Antibody substitutions at a tryptophan-bearing loop of a transcriptional regulator

A tryptophan stood out in the site examined here, sharing a loop of the target, a transcriptional regulator, with a leucine, a histidine and an arginine. The binder was an antibody Fv. All structures and outcomes were computational predictions, and experiments might find different effects on binding.

The target sequence was: MIEKASDATARSRWAPAPDQLPGDLTELTGPTQGTVVLPLHLAWSGLRAFDLGDEKLLLGMYRIVLLNGRREDYTCYLDAAQLIAHWPILRKMLGRGVRTVWEDRFAQLQPAAAA

The starting heavy and light chains were: VH: QVQLPESGPRLVKPSETLSLTCSVSGESVSNYRKIWTWIRQHPGKGLEWIGNINSRGRTIYSPSLKTRLTISIDTSKNQFYLRLNSATAADTAVYYCARYGGDYDNPQLSTDGMDVWGQGTTVTVSS VL: DIVMTQSPLSLPVTPGEPASISCRSSQSLQVAKGISLLDWYLQKPGQSPQLLIYLMSNRASGVPDRFSGSGSGTYFTLKISRVEAEDVGVYYCMQTIPGSFTFGQGTKVEIK

Co-folded model of the target and the binder:
């Protein structure tokens, strides 16, 4: 269920600082259709291209951007509606550190707000 | 204005470690959008990719070299390094460092490629 | 590793004429329609390599429009529409699939 703090929240200089998140989710205006080719600094080793019409590939790209990106990558590659819609699955793929930074900032990503 | 001079010993004895430094100026090696690369060129032959390192210190190595290879980065000195253990005559080459770019204006298309290169440094492995 | 094979290995040219260099990969480099993970580099005599083309067909900054790249998933072409004397050197293709980069053997372009 909930991972141990030492496993899910181990501190890393790679986790985004809270000021790297967008001020509002409406700043997330990334593509919602077609194939996206991520730059190498995001897609370091593995798949680089993601057909957003395939839900598994969309989720994979979103995970990569959320884990490896900063503000400019979030606004370029993520879409607000897509992020909110897929957050219940994505939050399980991110680890506690990244998840809590995003959930603490945006009420739209919390289960109560989705109701 | 970004420059990437390579430096290190020009002569290395067999079995010793080949060690090179790339000193970056005009840009920080901590720029997370850039990837720092080593390439070599054997005498009379073509280019061979050695490995990459990002600003977080993650590395990817050429499979043929990875058992002997270490690439590292020092953001405080604005440098990244190549260490190749157990050198042999086959490691004689010109060694280049390079920057792999990732800046782009279109999220559907990225700007790629090794757009800045050092001048190269010749290393000879000989007894 | 992905093997990159260039042809020809030596290409004598006359200034003003077109030139064409091919590169073949042992597996597909295509990641999207019109996008393959392939670069072209030029190493002029006595110089470090310089980027010409990235992602199969995009010219790097400052590269003249007489250079163009095209291809399929496994076969790629660099064309020079009108060769100039400053275009001499060794041309390399390179695949950039994440995890391992591989250069072709090079094509030496020289004036007849």
């Amino acid at each position: 269920m909930i991972e141990k703090a030492s496993d899910a929240t181990a501190r890393s200089r790679w986790a985004p600082a809270p000021d790297q998140l967008p001020g509002d989710l409406t700043e997330l205006t990334g593509p919602t259709q077609g194939t996206v080719v991520l730059p190498l600094h995001l897609a370091w080793s593995g798949l680089r291209a993601f057909d957003l019409g395939d839900e598994k590939l969309l989720l994979g790209m979103y995970r990569i951007v959320l884990l490896n990106g900063r503000r400019e990558d979030y606004t370029c590659y993520l879409d607000a509606a897509q992020l909110i819609a897929h957050w219940p699955i994505l939050r399980k793929m991110l680890g506690r550190g990244v998840r809590t930074v995003w959930e603490d900032r945006f009420a739209q990503l919390q289960p109560a707000a989705a109701a | 204005q970004v420059q990437l001079p390579e430096s290190g010993p020009r002569l290395v004895k067999p079995s010793e470690t080949l060690s090179l430094t790339c000193s970056v100026s005009g840009e920080s090696v901590s720029n997370y959008r850039k990837i720092w690369t080593w390439i070599r060129q054997h005498p009379g032959k073509g280019l061979e990719w050695i490995g990459n390192i990002n600003s977080r210190g993650r590395t990817i190595y050429s499979p043929s070299l990875k058992t002997r290879l270490t690439i590292s980065i020092d953001t405080s000195k604005n440098q990244f390094y190549l260490r190749l253990n157990s050198a042999t005559a086959a490691d004689t080459a010109v060694y280049y460092c390079a920057r792999y770019g990732g800046d782009y204006d279109n999220p559907q298309l990225s700007t790629d490629g090794m757009d800045v290169w050092g001048q190269g440094t010749t290393v000879t492995v000989s007894s | 590793d992905i093997v990159m094979t260039q042809s020809p290995l030596s290409l004598p040219v006359t200034p003003g004429e077109p030139a064409s260099i091919s590169c073949r990969s042992s597996q597909s480099l295509q990641v999207a329609k019109g996008i393959s993970l392939l670069d072209w580099y030029l190493q002029k005599p006595g110089q470090s390599p310089q980027l010409l083309i990235y992602l199969m067909s995009n010219r790097a900054s400052g590269v003249p429009d007489r250079f163009s790249g095209s291809g399929s998933g496994t076969y790629f072409t660099l064309k020079i529409s009108r060769v100039e004397a400053e275009d001499v050197g060794v041309y390399y293709c390179m695949q950039t699939i994440p995890g391992s980069f591989t250069f072709g053997q090079g094509t030496k372009v020289e004036i007849k």

Numbering ran sequentially along each chain rather than by an antibody scheme. Binder residues are marked heavy or light, and unmarked residues belong to the target. Each mutant was compared with the template, the best design up to that point.

The first mutant was heavy R33G + heavy I60L + heavy Q108L + light P98T. Heavy R33 had rested on H41, heavy I60 on W44 and S45, and light P98 on L40, S45 and R48, while heavy Q108 had grazed P31. This variant was predicted to be a far weaker binder than the template. The leucines made contacts, but the glycine scarcely reached H41 and the threonine left the target, losses that probably outweighed small gains elsewhere.

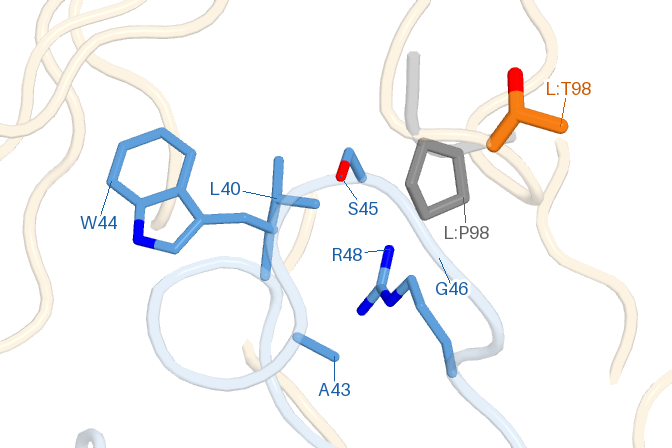
Light P98T is shown near L40, S45 and R48, with the old side chain gray, the new one orange and target residues blue. Here and below, any dashes link polar atoms that lie close in one sampled model; the description keeps to bonds found in a majority of the models.

In heavy G102S + heavy N106S + heavy D112E, all in CDR-H3, only the aspartate had held a steady contact, a salt bridge to R48. The binder bearing these substitutions engaged the target more tightly in the model and became the template. Heavy S102 hydrogen-bonded to H41 and the L40 backbone, heavy E112 kept the bridge, and heavy Y104 gained bonds to E72 and D73. A small hydroxyl plausibly suited this polar spot, although no substitution was tested alone.

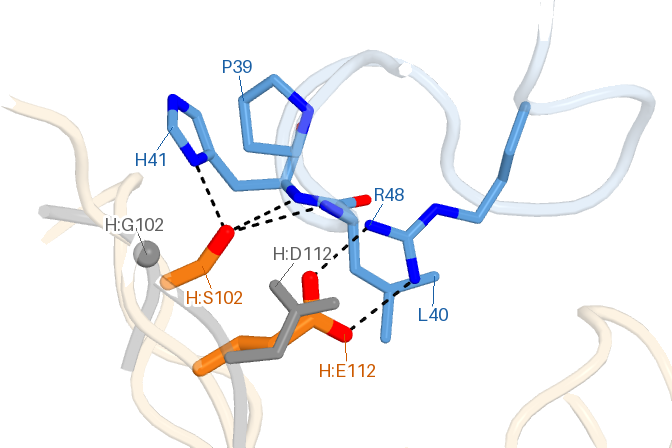
Heavy G102S and heavy D112E are shown with P39, L40, H41 and R48.

Heavy R33Y + heavy T59Y + heavy P107L replaced an arginine now touching H41 and paired with E72, a threonine skimming W44, and a proline seated against P31, C76 and Y77. The variant was predicted to bind less avidly than the template. Heavy Y33 hydrogen-bonded to E72, but the leucine found no steady partner and the pose shifted. Losing both the charge pair and the proline's fit may have unsettled it.

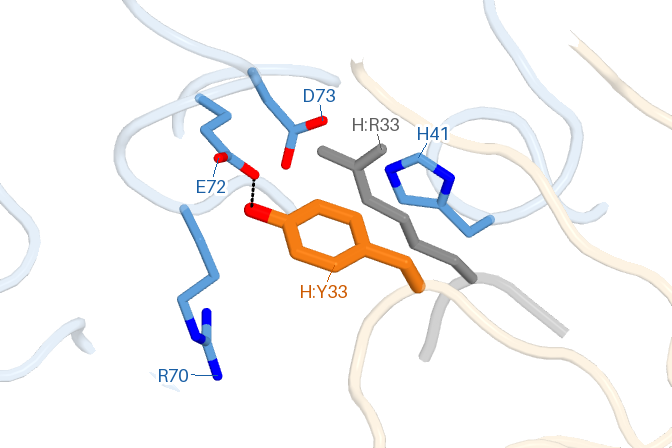
Heavy R33Y is shown with H41, R70, E72 and D73.

Heavy I60H altered a CDR-H2 residue that lay against W44 and S45. This mutant was a stronger predicted binder and was adopted as the template. The histidine stayed against W44 and hydrogen-bonded to that residue, including its backbone. An imidazole can both pack and form polar bonds, which likely explained its advantage over isoleucine.

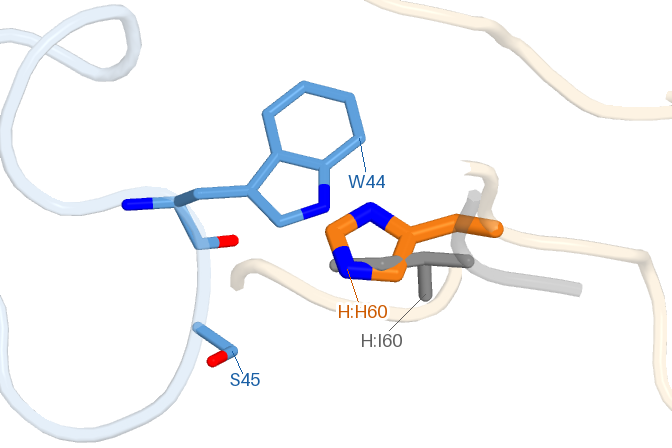
Heavy I60H is shown beside W44 and S45.

Heavy R33H replaced the CDR-H1 arginine, which in this template touched H41 and formed salt bridges with E72 and D73. Modelled engagement was less tight than the template's. The histidine retained H41 and hydrogen-bonded to E72, but the salt bridges disappeared, as did contacts between heavy S102 and H41. The acidic pair apparently preferred a long cation to a shorter, mostly neutral ring.

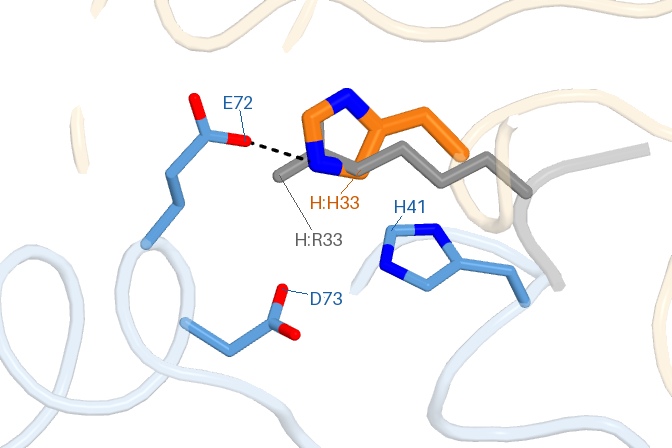
Heavy R33H is shown with H41, E72 and D73.

Heavy Y32R exchanged a tyrosine that lay against H41, R70 and D73 and hydrogen-bonded to D73. The mutant was expected to bind less avidly than the template. The arginine reached the N68 backbone but gave up H41 and D73 and sat close to R70, where like charges probably repelled.

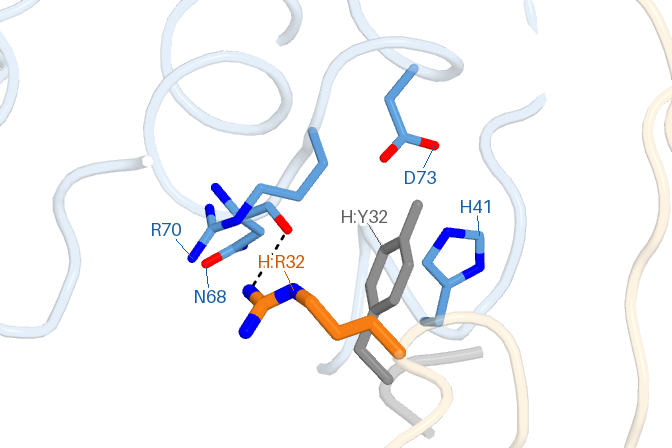
Heavy Y32R is shown with H41, N68, R70 and D73.

Heavy Y32W + heavy Y100A + heavy S102T + light P98Q changed two residues contacting H41 (heavy Y32 and heavy S102) and two contacting L40 (heavy Y100 and light P98). The prediction was for a far weaker binder than the template. It could not be placed reliably on the target, so new contacts were unknown. Disturbing so much around L40 and H41 may have been the cause.

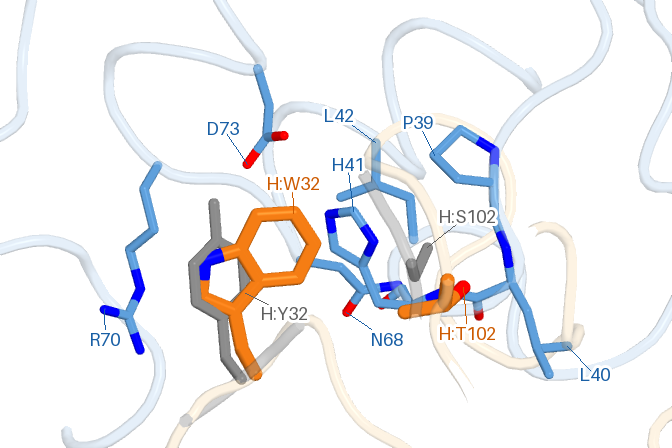
Heavy Y32W and heavy S102T are shown near L40, H41, R70 and D73, with the mutant superimposed on the template's pose.

In heavy H60K + heavy Y104G + heavy S106D + light G99S, the histidine had bonded to W44, and the tyrosine had spanned P39, H41 and the helix from E72 to Y77. The serine had brushed C76, and the glycine had no steady partner. The computed binding was far less tight than the template's. The lysine touched W44 without hydrogen bonds, and the other new residues made no lasting contact. The missing bonds and the uncovered helix probably both mattered.

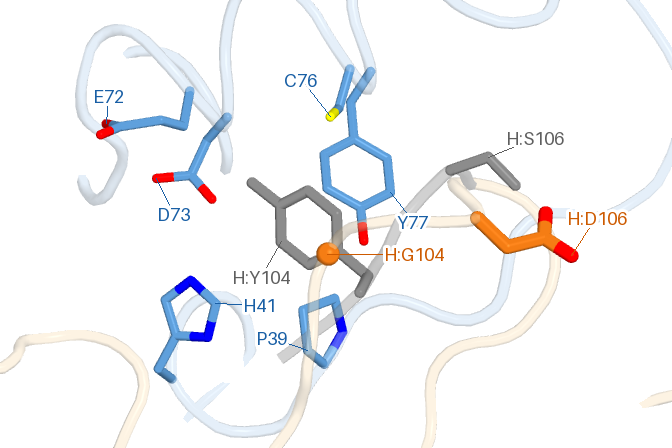
Heavy Y104G and heavy S106D are shown with P39, H41, D73, C76 and Y77.

Heavy Y32D + heavy R58F + heavy T59V replaced the tyrosine bonded to D73, an arginine resting on W44 and its neighboring threonine, which just reached W44. The variant was likely to bind less avidly than the template, according to the model. Heavy D32 formed a salt bridge with R70, heavy F58 added A8 and R11, and heavy V59 met K4. These gains seemingly failed to repay the tyrosine's lost hold on H41 and D73 and the loosening of CDR-H3.

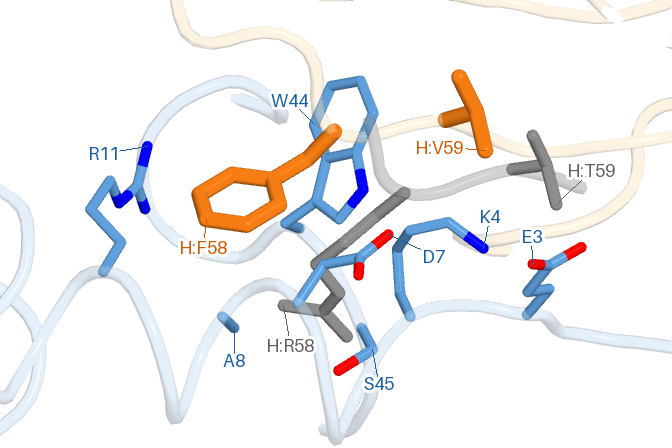
Heavy R58F and heavy T59V are shown with K4, A8, R11 and W44.

Heavy R56F + heavy R58P + heavy H60F + heavy Y100L fell mostly in CDR-H2. Heavy R56 had touched W14 and bonded to N68, heavy R58 and heavy H60 had contacted W44, and heavy Y100 had covered L40. The mutant was predicted to be a far weaker binder, with no dependable binding geometry. Removing hydrogen-bonding groups and introducing a restrictive proline might each have contributed.

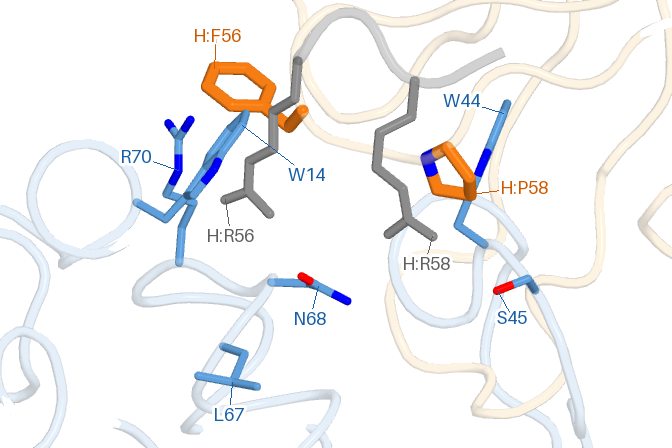
Heavy R56F and heavy R58P are shown near W14, W44, N68 and R70, overlaid on the template's pose.

In heavy I35V + heavy R56E + light I35S, the heavy isoleucine had nestled against L40, H41 and W44, the arginine had engaged W14 and N68, and the light isoleucine had grazed V37. This binder engaged the target less tightly in the calculations. The valine lost H41, the glutamate held no steady contact, and the serine changed little. Removing the like charge near R70 apparently did not compensate for the lost contacts.

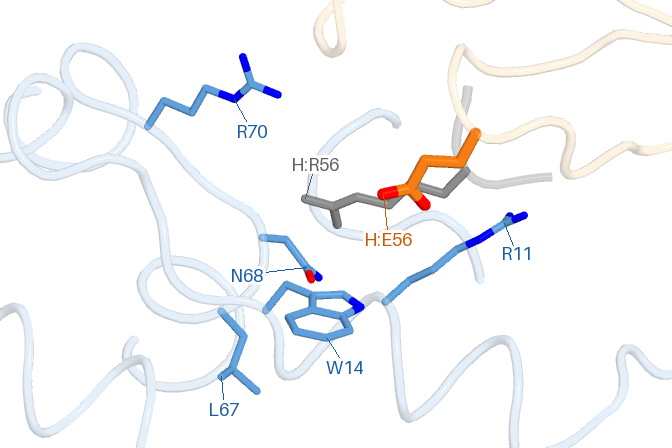
Heavy R56E is shown with W14, L67, N68 and R70.

Heavy I53L + heavy Y100E + heavy S102D + heavy S106A replaced the tyrosine on L40, the serine bonded to H41, and marginal contacts from heavy I53 to W44 and heavy S106 to C76. The variant was expected to bind far less avidly, and its position on the target was uncertain. Two carboxylates beside hydrophobic L40 would plausibly have been costly to bury.

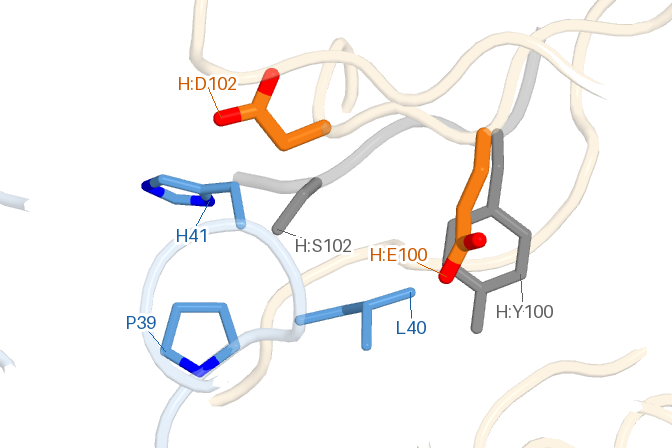
Heavy S102D and heavy Y100E are shown near P39, L40 and H41, superimposed on the template's pose.

Heavy Y32R + heavy I35L + heavy R56K altered residues that had contacted H41, R70 and D73; L40, H41 and W44; and W14 and N68, respectively. It was a far weaker predicted binder than the template and yielded no trustworthy complex. Heavy Y32R alone had cost less, suggesting that the other two substitutions, though conservative, added to the damage.

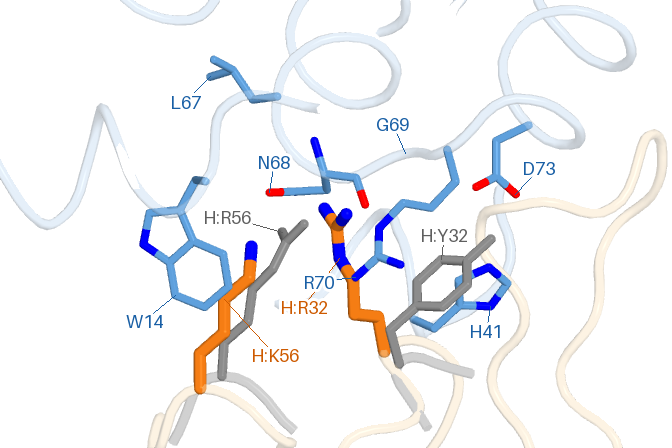
Heavy Y32R and heavy R56K are shown near W14, H41, N68 and R70, placed in the template's pose.

Heavy Y32F + heavy I53K + heavy P107L + light P98Y removed the hydroxyl bonded to D73, an isoleucine at the edge of W44, and the prolines facing C76 and L40, respectively. Predicted engagement was less tight than the template's. The phenylalanine kept H41 and R70 but lost D73, and the other replacements made only glancing contacts. The hydroxyl and the compact prolines may all have been missed.

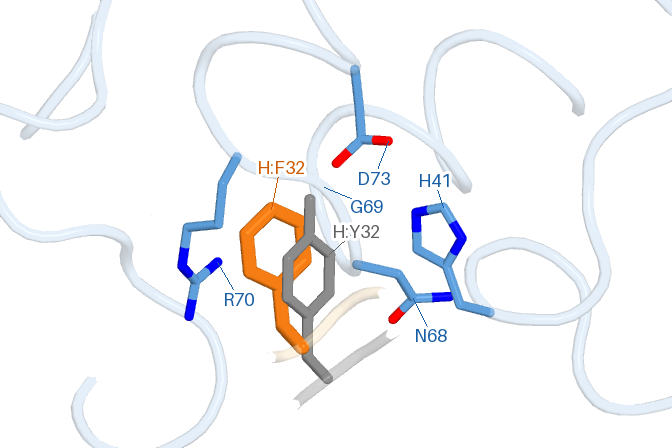
Heavy Y32F is shown with H41, G69, R70 and D73.

Heavy Y104I replaced the tyrosine that touched P39, H41, D73, C76 and Y77 and hydrogen-bonded to E72 and D73. The variant was predicted to bind about as well as the template, which was retained. The isoleucine kept D73, C76 and Y77, while heavy P107 gained a backbone hydrogen bond with V37 and heavy S110 met P39. These adjustments apparently offset the lost polar bonds.

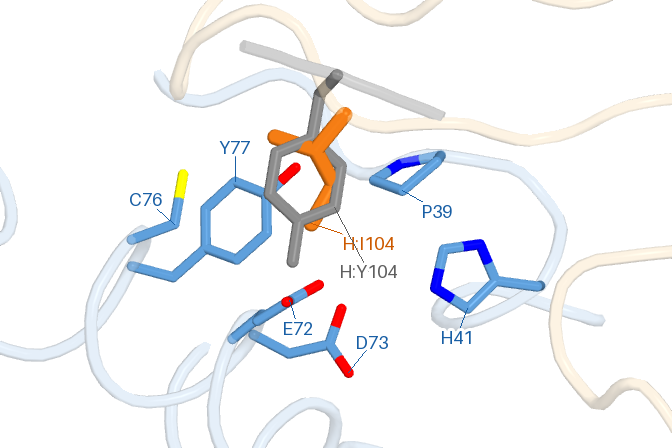
Heavy Y104I is shown with P39, H41, E72, D73, C76 and Y77.

Heavy K34S + heavy S55Y + heavy Y104I + heavy M114I combined that same tyrosine replacement with changes at three positions lacking steady target contacts. The mutant was predicted to be a stronger binder and became the template. Heavy I104 behaved as before, heavy Y55 settled against W14, and heavy R56 exchanged the N68 backbone for that of L67, losing its proximity to R70. Since heavy Y104I alone was neutral, the new aromatic contact was a plausible contributor, although indirect effects of heavy S34 and heavy I114 could not be excluded.

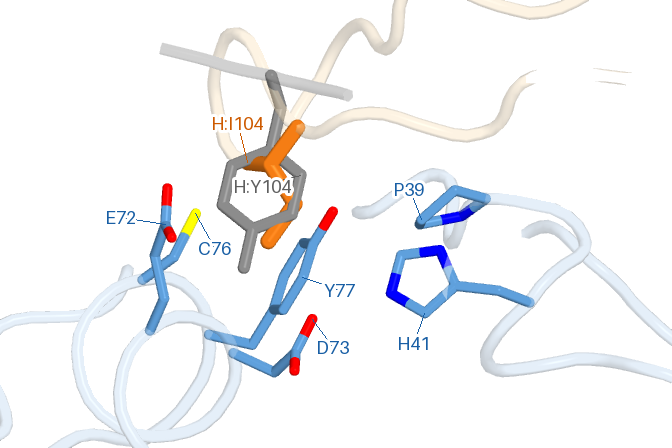
Heavy Y104I is shown in this combined mutant with P39, H41, D73, C76 and Y77.

This design was the best overall, with a confidently modelled interface and far stronger predicted binding than the start. It carried heavy K34S, S55Y, I60H, G102S, Y104I, N106S, D112E and M114I, with the light chain unchanged.

Its sequences were: VH: QVQLPESGPRLVKPSETLSLTCSVSGESVSNYRSIWTWIRQHPGKGLEWIGNINYRGRTHYSPSLKTRLTISIDTSKNQFYLRLNSATAADTAVYYCARYGSDIDSPQLSTEGIDVWGQGTTVTVSS VL: DIVMTQSPLSLPVTPGEPASISCRSSQSLQVAKGISLLDWYLQKPGQSPQLLIYLMSNRASGVPDRFSGSGSGTYFTLKISRVEAEDVGVYYCMQTIPGSFTFGQGTKVEIK

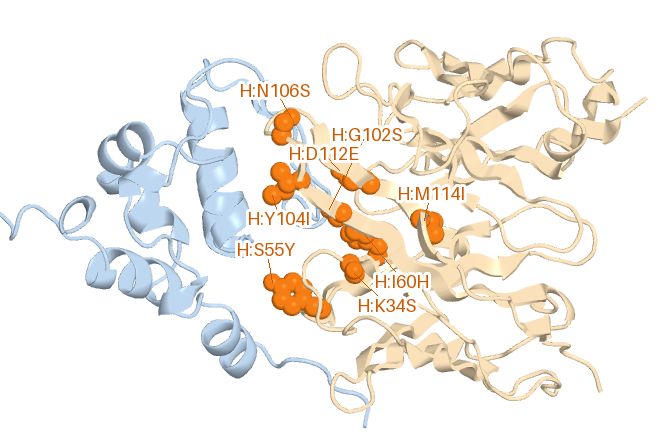
The whole final complex is shown with the target pale blue, the binder pale orange and side chains differing from the start as orange spheres.

The predictions favored a binder that enclosed L40, H41 and W44, using heavy I35, heavy Y100 and light P98 for packing and heavy S102 and heavy H60 for hydrogen bonds. Near E72 and D73 they favored tyrosine at heavy 32 and arginine at heavy 33, and opposite R48 an acid was retained at heavy 112. The C76 and Y77 surface accepted tyrosine or isoleucine at heavy 104, alongside heavy P107, while W14 accommodated heavy Y55 and heavy R56. Single substitutions argued against putting arginine at heavy 32, beside R70, or giving up the charge at heavy 33. Less certainly, because the evidence came from combined mutants, the predictions disfavored acids beside L40, glycine at heavy 104, and replacement of heavy R56, heavy Y100 or either interface proline.